# Designing a nanobody against a TIGR04540 family protein

The target, a TIGR04540 family protein from Eubacteriales: MDKSELRLYYKNQEDLSYALREYIDYYFEGNIEDEKLEANIIKVIKGNEDKFYKNNEVAKKPKQILGKSRLDLIEKILNKKK

The starting nanobody (VHH): QLQLQESGPGLVKPSETLSLTCTVSGGSITRSNAYWSWIRQPPGKGLEWIGHILSYGFAYYNPSLENRVTISVDTSKNQFSLKLSSVTAADTAVYYCARQPAGTRDHLLFDYRGQGTLVTVSS

The two are predicted to dock like this:
């Protein structure tokens, strides 16, 4: 499966979080264009808000799996749209 | 026309820090479609990727060097820099800065490269 692709729907928090982690790591390795990363992260977070967030904060499971660096990247991408 | 130029000392003593700067002209370092890289070629050897810095300010390094290397960017000067600590004679090489197109899976595949600067670690 092409690592530069990111599915839009995930069954649960764990599947979502590991998919995001693998995708972001592939970006860190230099394998994904900025624009593609931004578009896919925005779509996936919006399509899975109920799994990614709890009480307007990032939920515990995504925090654990993604870690601070990957969460910081996601936050920067989402805030760029403001 | 995008151009990259390495600068820094050509001679470094063992155990000290190698420090180089790449000045980018003819384009902006803050463009989102490129990765800004350091590579080197030791005498008689092939190219070795050292690391790169991404648009969001995250750096990614060759695992064999990551505990000694720092890559940073100064957007106000349109420059990015390499620091390699605790150098030995094995770090003697021609050092190049380069631009890689985003989405490239080969760390040694680049569309622009500086002329290179020889750094000798002399004991």
């Amino acid at each position: 499966m092409d690592k530069s692709e990111l599915r839009l729907y995930y069954k649960n928090q764990e599947d979502l979080s590991y998919a995001l982690r693998e995708y972001i790591d592939y970006y860190f390795e230099g394998n994904i264009e900025d624009e593609k990363l931004e578009a896919n992260i925005i779509k996936v977070i919006k399509g899975n808000e109920d799994k990614f967030y709890k009480n307007n904060e990032v939920a515990k499971k995504p925090k654990q799996i993604l870690g601070k660096s990957r969460l910081d990247l996601i936050e920067k991408i989402l805030n760029k749209k403001k | 026309q995008l151009q990259l130029q390495e600068s820094g000392p050509g001679l470094v003593k063992p155990s000290e820090t190698l420090s180089l700067t790449c000045t980018v002209s003819g384009g902006s370092i803050t463009r989102s479609n490129a990765y800004w890289s350091w590579i080197r070629q030791p005498p008689g050897k092939g190219l070795e990727w050292i690391g790169h810095i991404l648009s969001y300010g995250f750096a990614y390094y060759n695992p064999s060097l990551e505990n000694r290397v720092t890559i940073s960017v100064d957007t106000s000067k349109n420059q990015f820099s390499l620091k390699l600590s605790s150098v030995t004679a094995a770090d003697t090489a021609v050092y190049y800065c380069a631009r890689q197109p985003a989405g490239t899976r080969d760390h040694l595949l680049f569309d622009y490269r500086g002329q290179g600067t020889l750094v000798t670690v002399s004991s």

The site centred on a short target loop, Gly30 to Glu33, and its flanking helices, which carried aromatic residues (Tyr26, Tyr27, Phe28) and acidic ones (Glu29, Asp34, Glu35, Glu38). It extended to a helical stretch from Ser69 to Lys80 and to Asp2 and Ser4 near the target's N terminus.

All structures and outcomes described here were computed, and none was observed in an experiment. Numbering is sequential along each chain rather than by an antibody scheme, and residues below belong to the nanobody unless assigned to the target. Each variant was made from, and compared with, the best design so far, called the parent. The first parent had no reliably predicted position on the target.

## 1. Lysine in place of Ser32

This CDR1 mutation left the ranking about the same and was not kept. Where the parent offered no dependable contacts, Lys32 formed a salt bridge with target Glu38 but also lay near target Lys80. The attraction and repulsion may have offset each other.

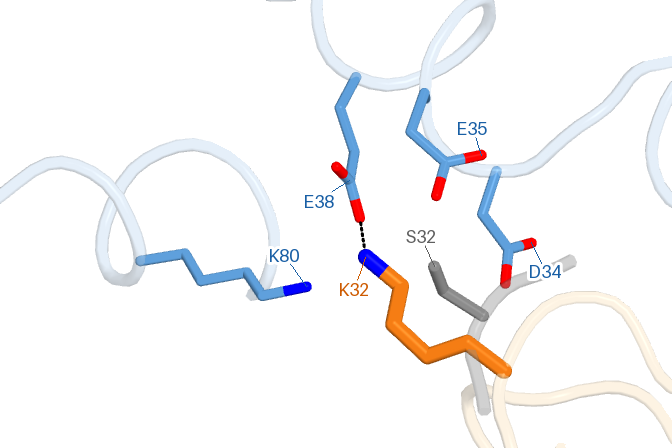
Lysine (orange) in place of Ser32 (gray), with target Asp34, Glu35, Glu38 and Lys80 in blue. The close-ups each come from a single predicted structure, whose polar contacts are dashed; the discussion ignores those that don't recur across predictions.

## 2. Tyrosine in place of Ser55

With tyrosine at this CDR2 position the design ranked lower, so serine stayed. Neither version could be placed on the target with confidence, leaving no contacts to explain the drop.

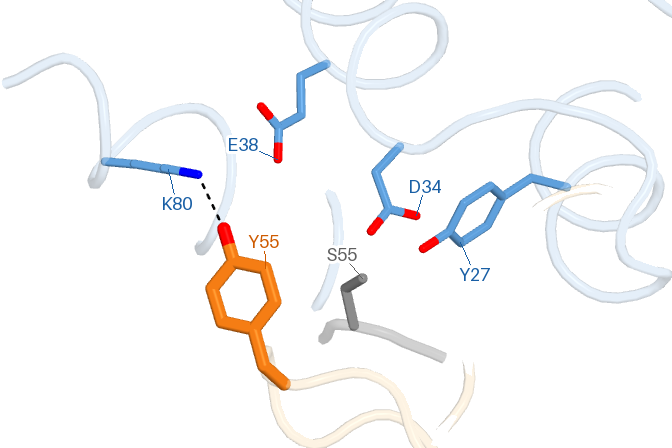
Tyrosine in place of Ser55, with target Tyr27, Asp34, Glu38 and Lys80.

## 3. Threonine in place of Arg105

The threonine variant ranked about level with the parent, which was retained. In CDR3, Thr105 only grazed target Tyr26 and Asn31. The parent's uncertain placement hid what the longer, charged arginine had been doing.

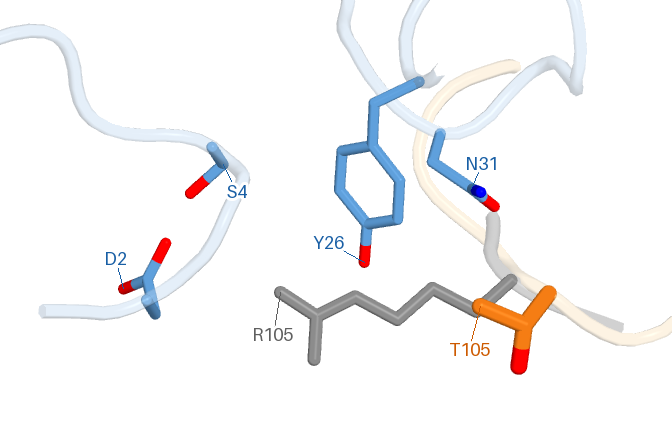
Threonine in place of Arg105, with target Asp2, Ser4, Tyr26 and Asn31.

## 4. Asparagine in place of Leu54

This variant ranked higher and became the parent. The leucine design had lacked a settled binding mode, whereas Asn54, in CDR2, rested against target Tyr27. The two side chains are similar in size, suggesting that a polar amide suited this spot better than a hydrocarbon branch.

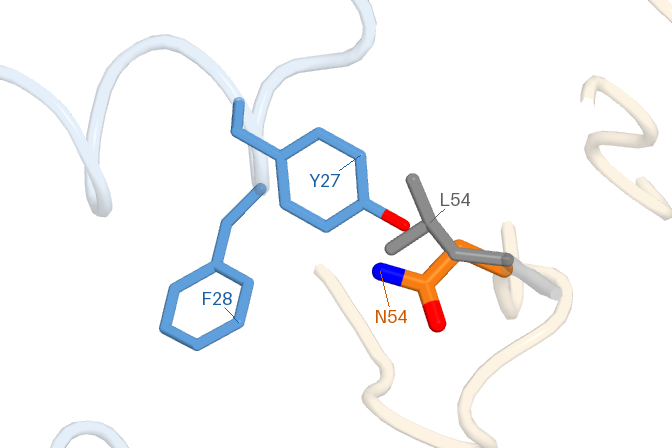
Asparagine in place of Leu54, with target Tyr27 and Phe28.

## 5. Isoleucine in place of Asn54

Isoleucine lowered the ranking and was discarded. Asparagine's contact with target Tyr27 gave way to an uncertain complex. As with leucine, an aliphatic side chain appeared to be a poor match, even beside an aromatic ring.

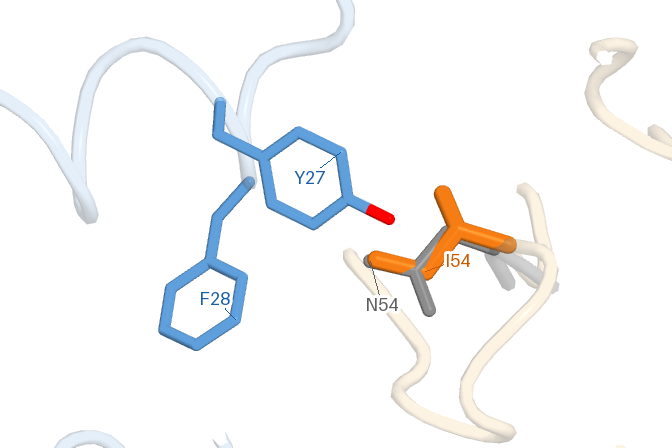
Isoleucine in place of Asn54, with target Tyr27 and Phe28.

## 6. Phenylalanine in place of Tyr60

The design ranked lower with this CDR2 mutation, and tyrosine remained. Tyr60 had lain against target Phe28 and Glu29, but the variant could not be positioned reliably. Only a hydroxyl was removed, so its polarity may have mattered beside the glutamate, although no hydrogen bond was evident.

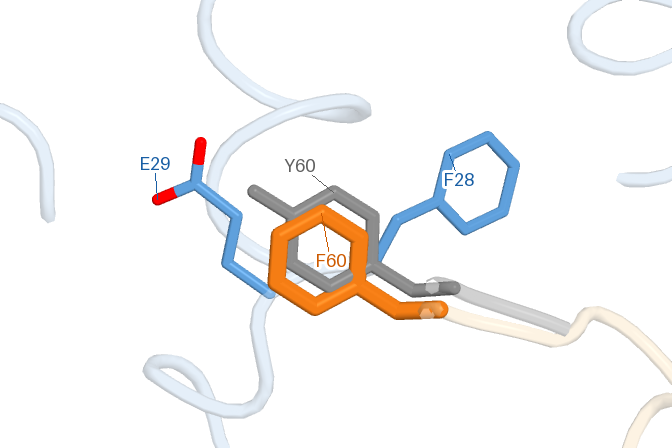
Phenylalanine in place of Tyr60, with target Phe28 and Glu29.

## 7. Phenylalanine in place of Asn54

This variant ranked far lower and was dropped. Asn54 had touched target Tyr27, and with phenylalanine no trustworthy arrangement emerged. The ring probably added a problem of bulk to the hydrophobicity it shared with leucine and isoleucine.

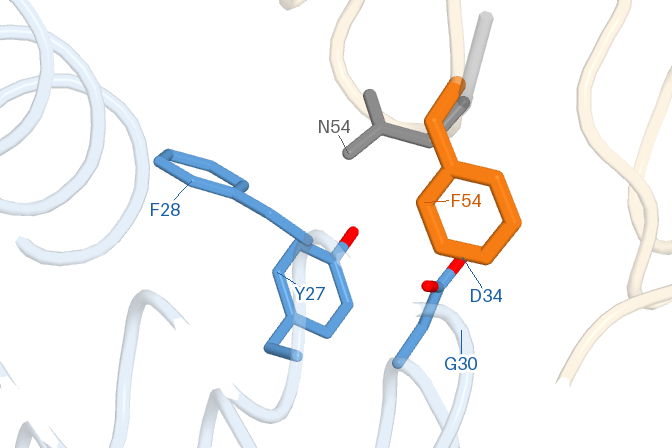
Phenylalanine in place of Asn54, with target Tyr27, Phe28, Gly30 and Asp34.

## 8. Aspartate in place of Asn33

Aspartate in CDR1 ranked lower, leaving the parent unchanged. Asn33 had nestled against target Glu33 and Asp34, hydrogen bonding to target Asp34 and Glu35. The variant's placement was uncertain, plausibly because aspartate removed a hydrogen bond donor and brought negative charge to three acidic residues.

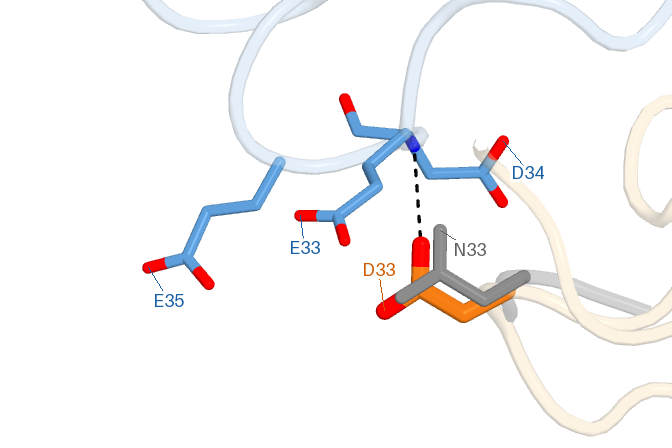
Aspartate in place of Asn33, with target Glu33, Asp34 and Glu35.

## 9. Histidine in place of Gly103

A lower ranking ruled out this CDR3 mutation. Gly103 had shared a main-chain hydrogen bond with target Gly30, while the histidine variant had no well-defined complex. An imidazole ring may have hindered the close approach of the two backbones.

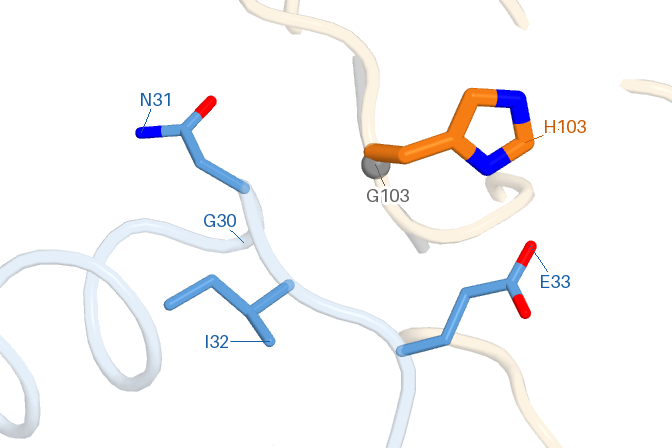
Histidine in place of Gly103, with target Gly30, Asn31, Ile32 and Glu33.

## 10. Serine in place of Gly103

Serine also ranked lower, so glycine was kept. The binding mode again became doubtful, and with it the bond to target Gly30. Since small and large replacements both lost ground, the position may have required glycine's minimal size or its unusual backbone freedom.

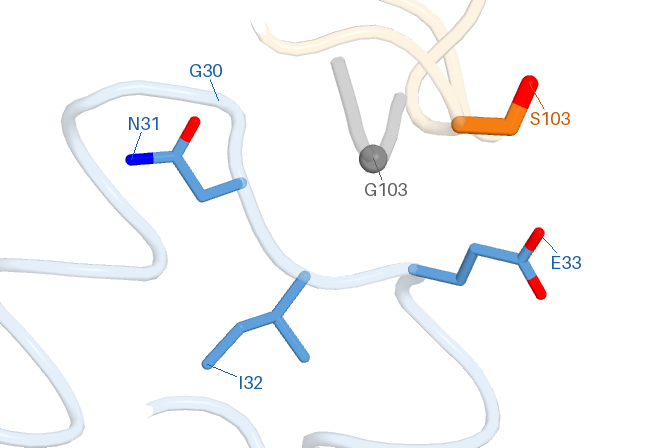
Serine in place of Gly103, with the variant overlaid on the parent's pose beside target Gly30 to Glu33.

## 11. Asparagine in place of Thr104

The ranking hardly moved, and the mutation was not carried forward. Thr104, in CDR3, had only brushed target Gly30 and Asn31. Asn104 made a main-chain hydrogen bond with target Gly30, but Ala102 lost its contact with target Glu33, perhaps an even trade.

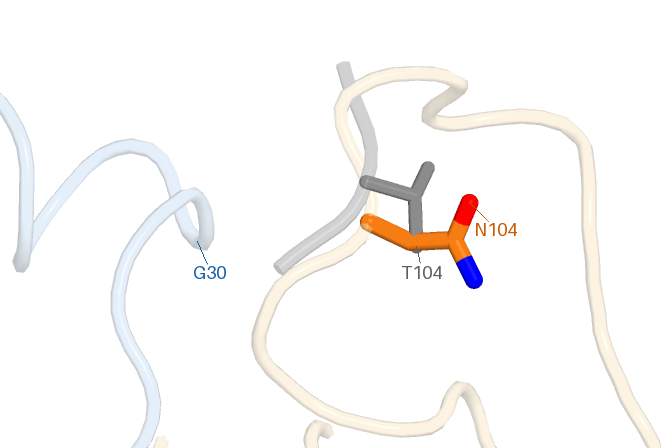
Asparagine in place of Thr104, with target Gly30.

## 12. Tryptophan in place of Tyr56

Tryptophan sent the design far lower in rank and was rejected. Tyr56, in CDR2, had fitted against target Glu38, Leu73, Lys76 and Ile77, hydrogen bonding to the glutamate through its side chain and to the lysine through its backbone. No reliable complex remained. The larger indole probably could neither fit that surface nor stand in for the hydroxyl.

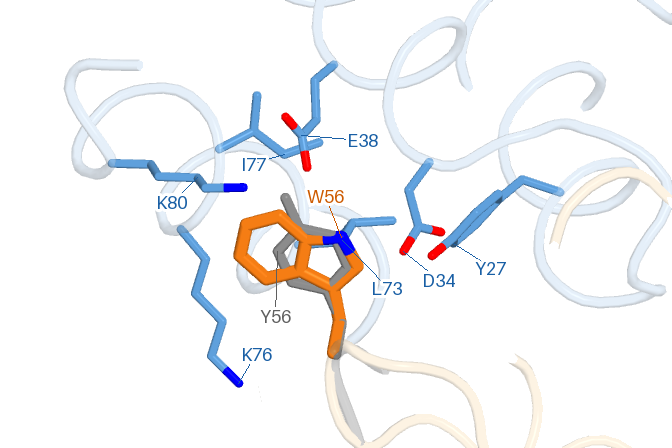
Tryptophan in place of Tyr56, with target residues including Glu38, Leu73, Lys76 and Ile77.

## 13. Glutamate in place of Asn54 and leucine in place of Phe58

Together these CDR2 mutations ranked far lower, and neither was kept. Asn54 had met target Tyr27, and Phe58 had spanned target Phe28, Ser69, Asp72 and Leu73, but the variant's contacts were unresolved. Added negative charge near an acidic site, loss of the broad ring, or both could have been responsible.

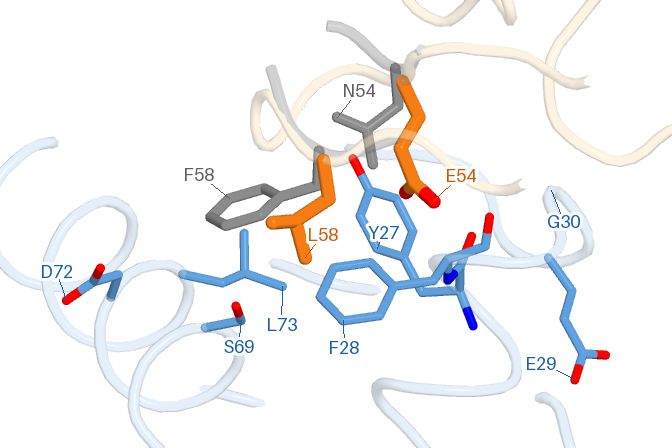
Glutamate in place of Asn54 and leucine in place of Phe58, overlaid on the parent's pose, with target residues including Tyr27, Phe28, Ser69, Asp72 and Leu73.

## 14. Arginine in place of Tyr35

Arginine in CDR1 ranked higher and joined Asn54 in the parent. Tyr35 had hydrogen bonded to the backbone of target Tyr27 and Ile32 while leaning on target Gly30. Arg35 still touched that glycine and bonded to its backbone instead, and Ala102 lost contact with target Glu33. These contacts alone did not explain the gain, though positive charge may have suited the acidic surroundings.

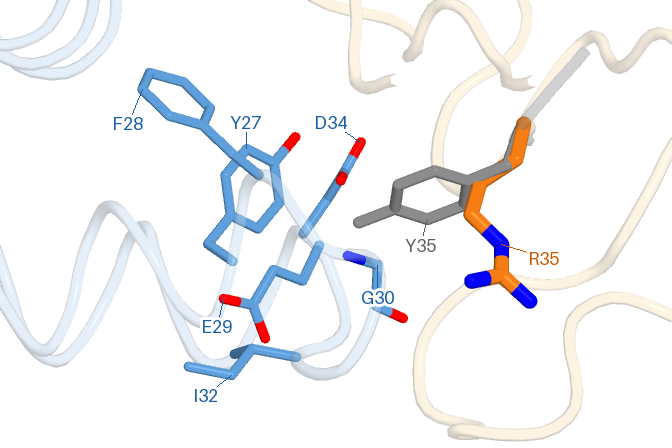
Arginine in place of Tyr35, with target residues including Tyr27, Gly30, Ile32 and Asp34.

## 15. Serine in place of Arg31 and arginine in place of Gln100

The pair ranked higher, and both passed into the parent. Position 31, in CDR1, had no persistent target contact before or after. Gln100, in CDR3, had none either, but Arg100 lay against target Gly30 and hydrogen bonded to the backbone of target Glu29 and Gly30. His52, in CDR2, also gained contact with target Glu29. Arginine's reach and hydrogen bond donors offered a plausible explanation, but neither mutation was tested alone.

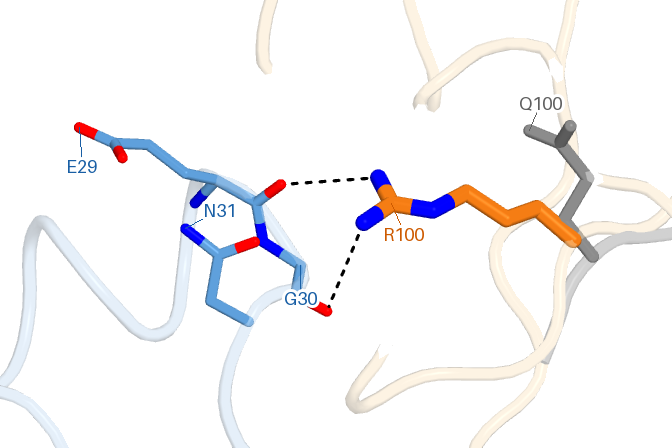
Arginine in place of Gln100, with target Glu29, Gly30 and Asn31.

## 16. Tyrosine in place of Leu109

A higher ranking made this CDR3 variant the parent. Neither leucine nor tyrosine consistently touched the target, so direct contacts did not account for the result. An effect on the shape of CDR3 was one possibility.

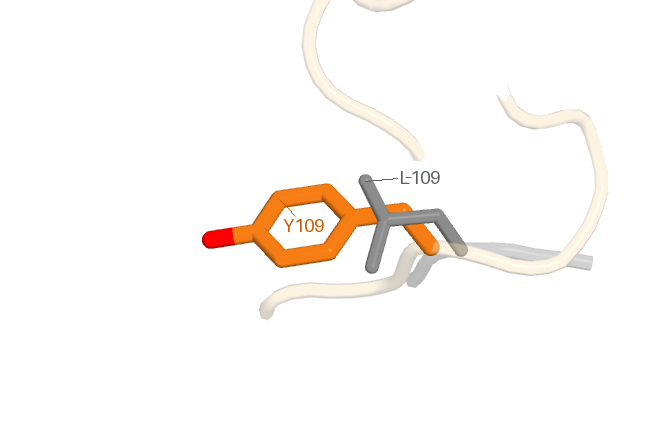
Tyrosine in place of Leu109, with no target residue near enough to draw.

## 17. Aspartate in place of Asn33

Made in the current parent, this mutation ranked far lower and was not kept. Asn33 had hydrogen bonded to target Asp34 and Glu35, whereas Asp33 held no lasting contact with the target. As in variant 8, charge repulsion and a lost donor were the likely causes, since the two side chains are nearly identical in shape.

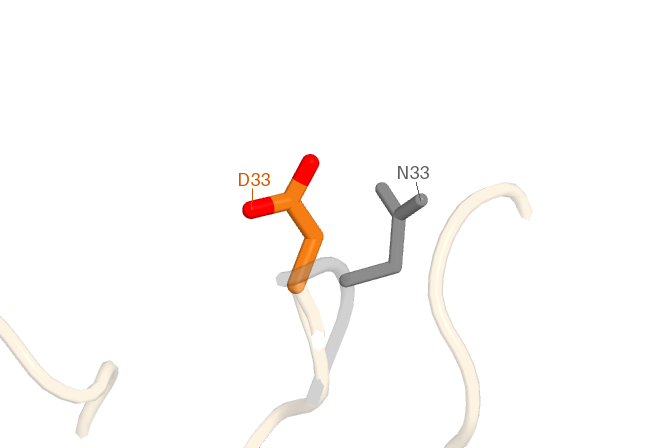
Aspartate in place of Asn33, with the parent overlaid on the variant's pose and no target residue near enough to draw.

## The best design and what the predictions favored

The best design was variant 16: QLQLQESGPGLVKPSETLSLTCTVSGGSITSSNARWSWIRQPPGKGLEWIGHINSYGFAYYNPSLENRVTISVDTSKNQFSLKLSSVTAADTAVYYCARRPAGTRDHLYFDYRGQGTLVTVSS

It carried Ser31, Arg35, Asn54, Arg100 and Tyr109, ranked far higher than the start, and had a confidently predicted interface.

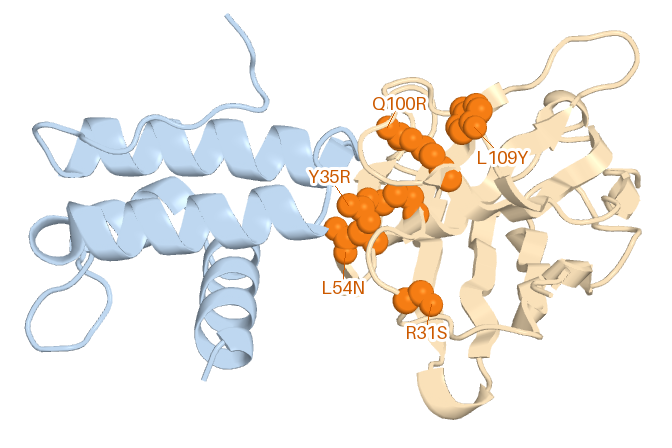
The final complex, with the target pale blue, the nanobody pale orange and side chains that differ from the start as orange spheres.

Around the target's Gly30 loop, the predictions favored hydrogen bond donors and positive charge. In the final model, Asn33 bonded to target Asp34 and Glu35, while Arg35 bonded to the backbone of target Ile32 and formed a salt bridge with target Asp34. Arg100 engaged target Glu29 to Asn31, and Gly103 met target Gly30 backbone to backbone. Arg105 reached target Asp2 and Tyr26, although replacing it in the starting design had made little difference.

Against the target's helices, the models favored the existing CDR2 aromatics: Tyr56 at target Glu38, Leu73, Lys76 and Ile77, and Phe58 and Tyr60 around target Phe28. His52 and Ser55 added hydrogen bonds to the backbone of target Phe28 and to target Asp34, respectively. Small, neutral, polar asparagine did best at position 54, and tyrosine was preferred at 109 without steady contact.

The predictions argued against aspartate at 33, hydrophobic residues at 54, tyrosine at 55, tryptophan at 56, loss of the hydroxyl at 60, and even a small side chain at 103.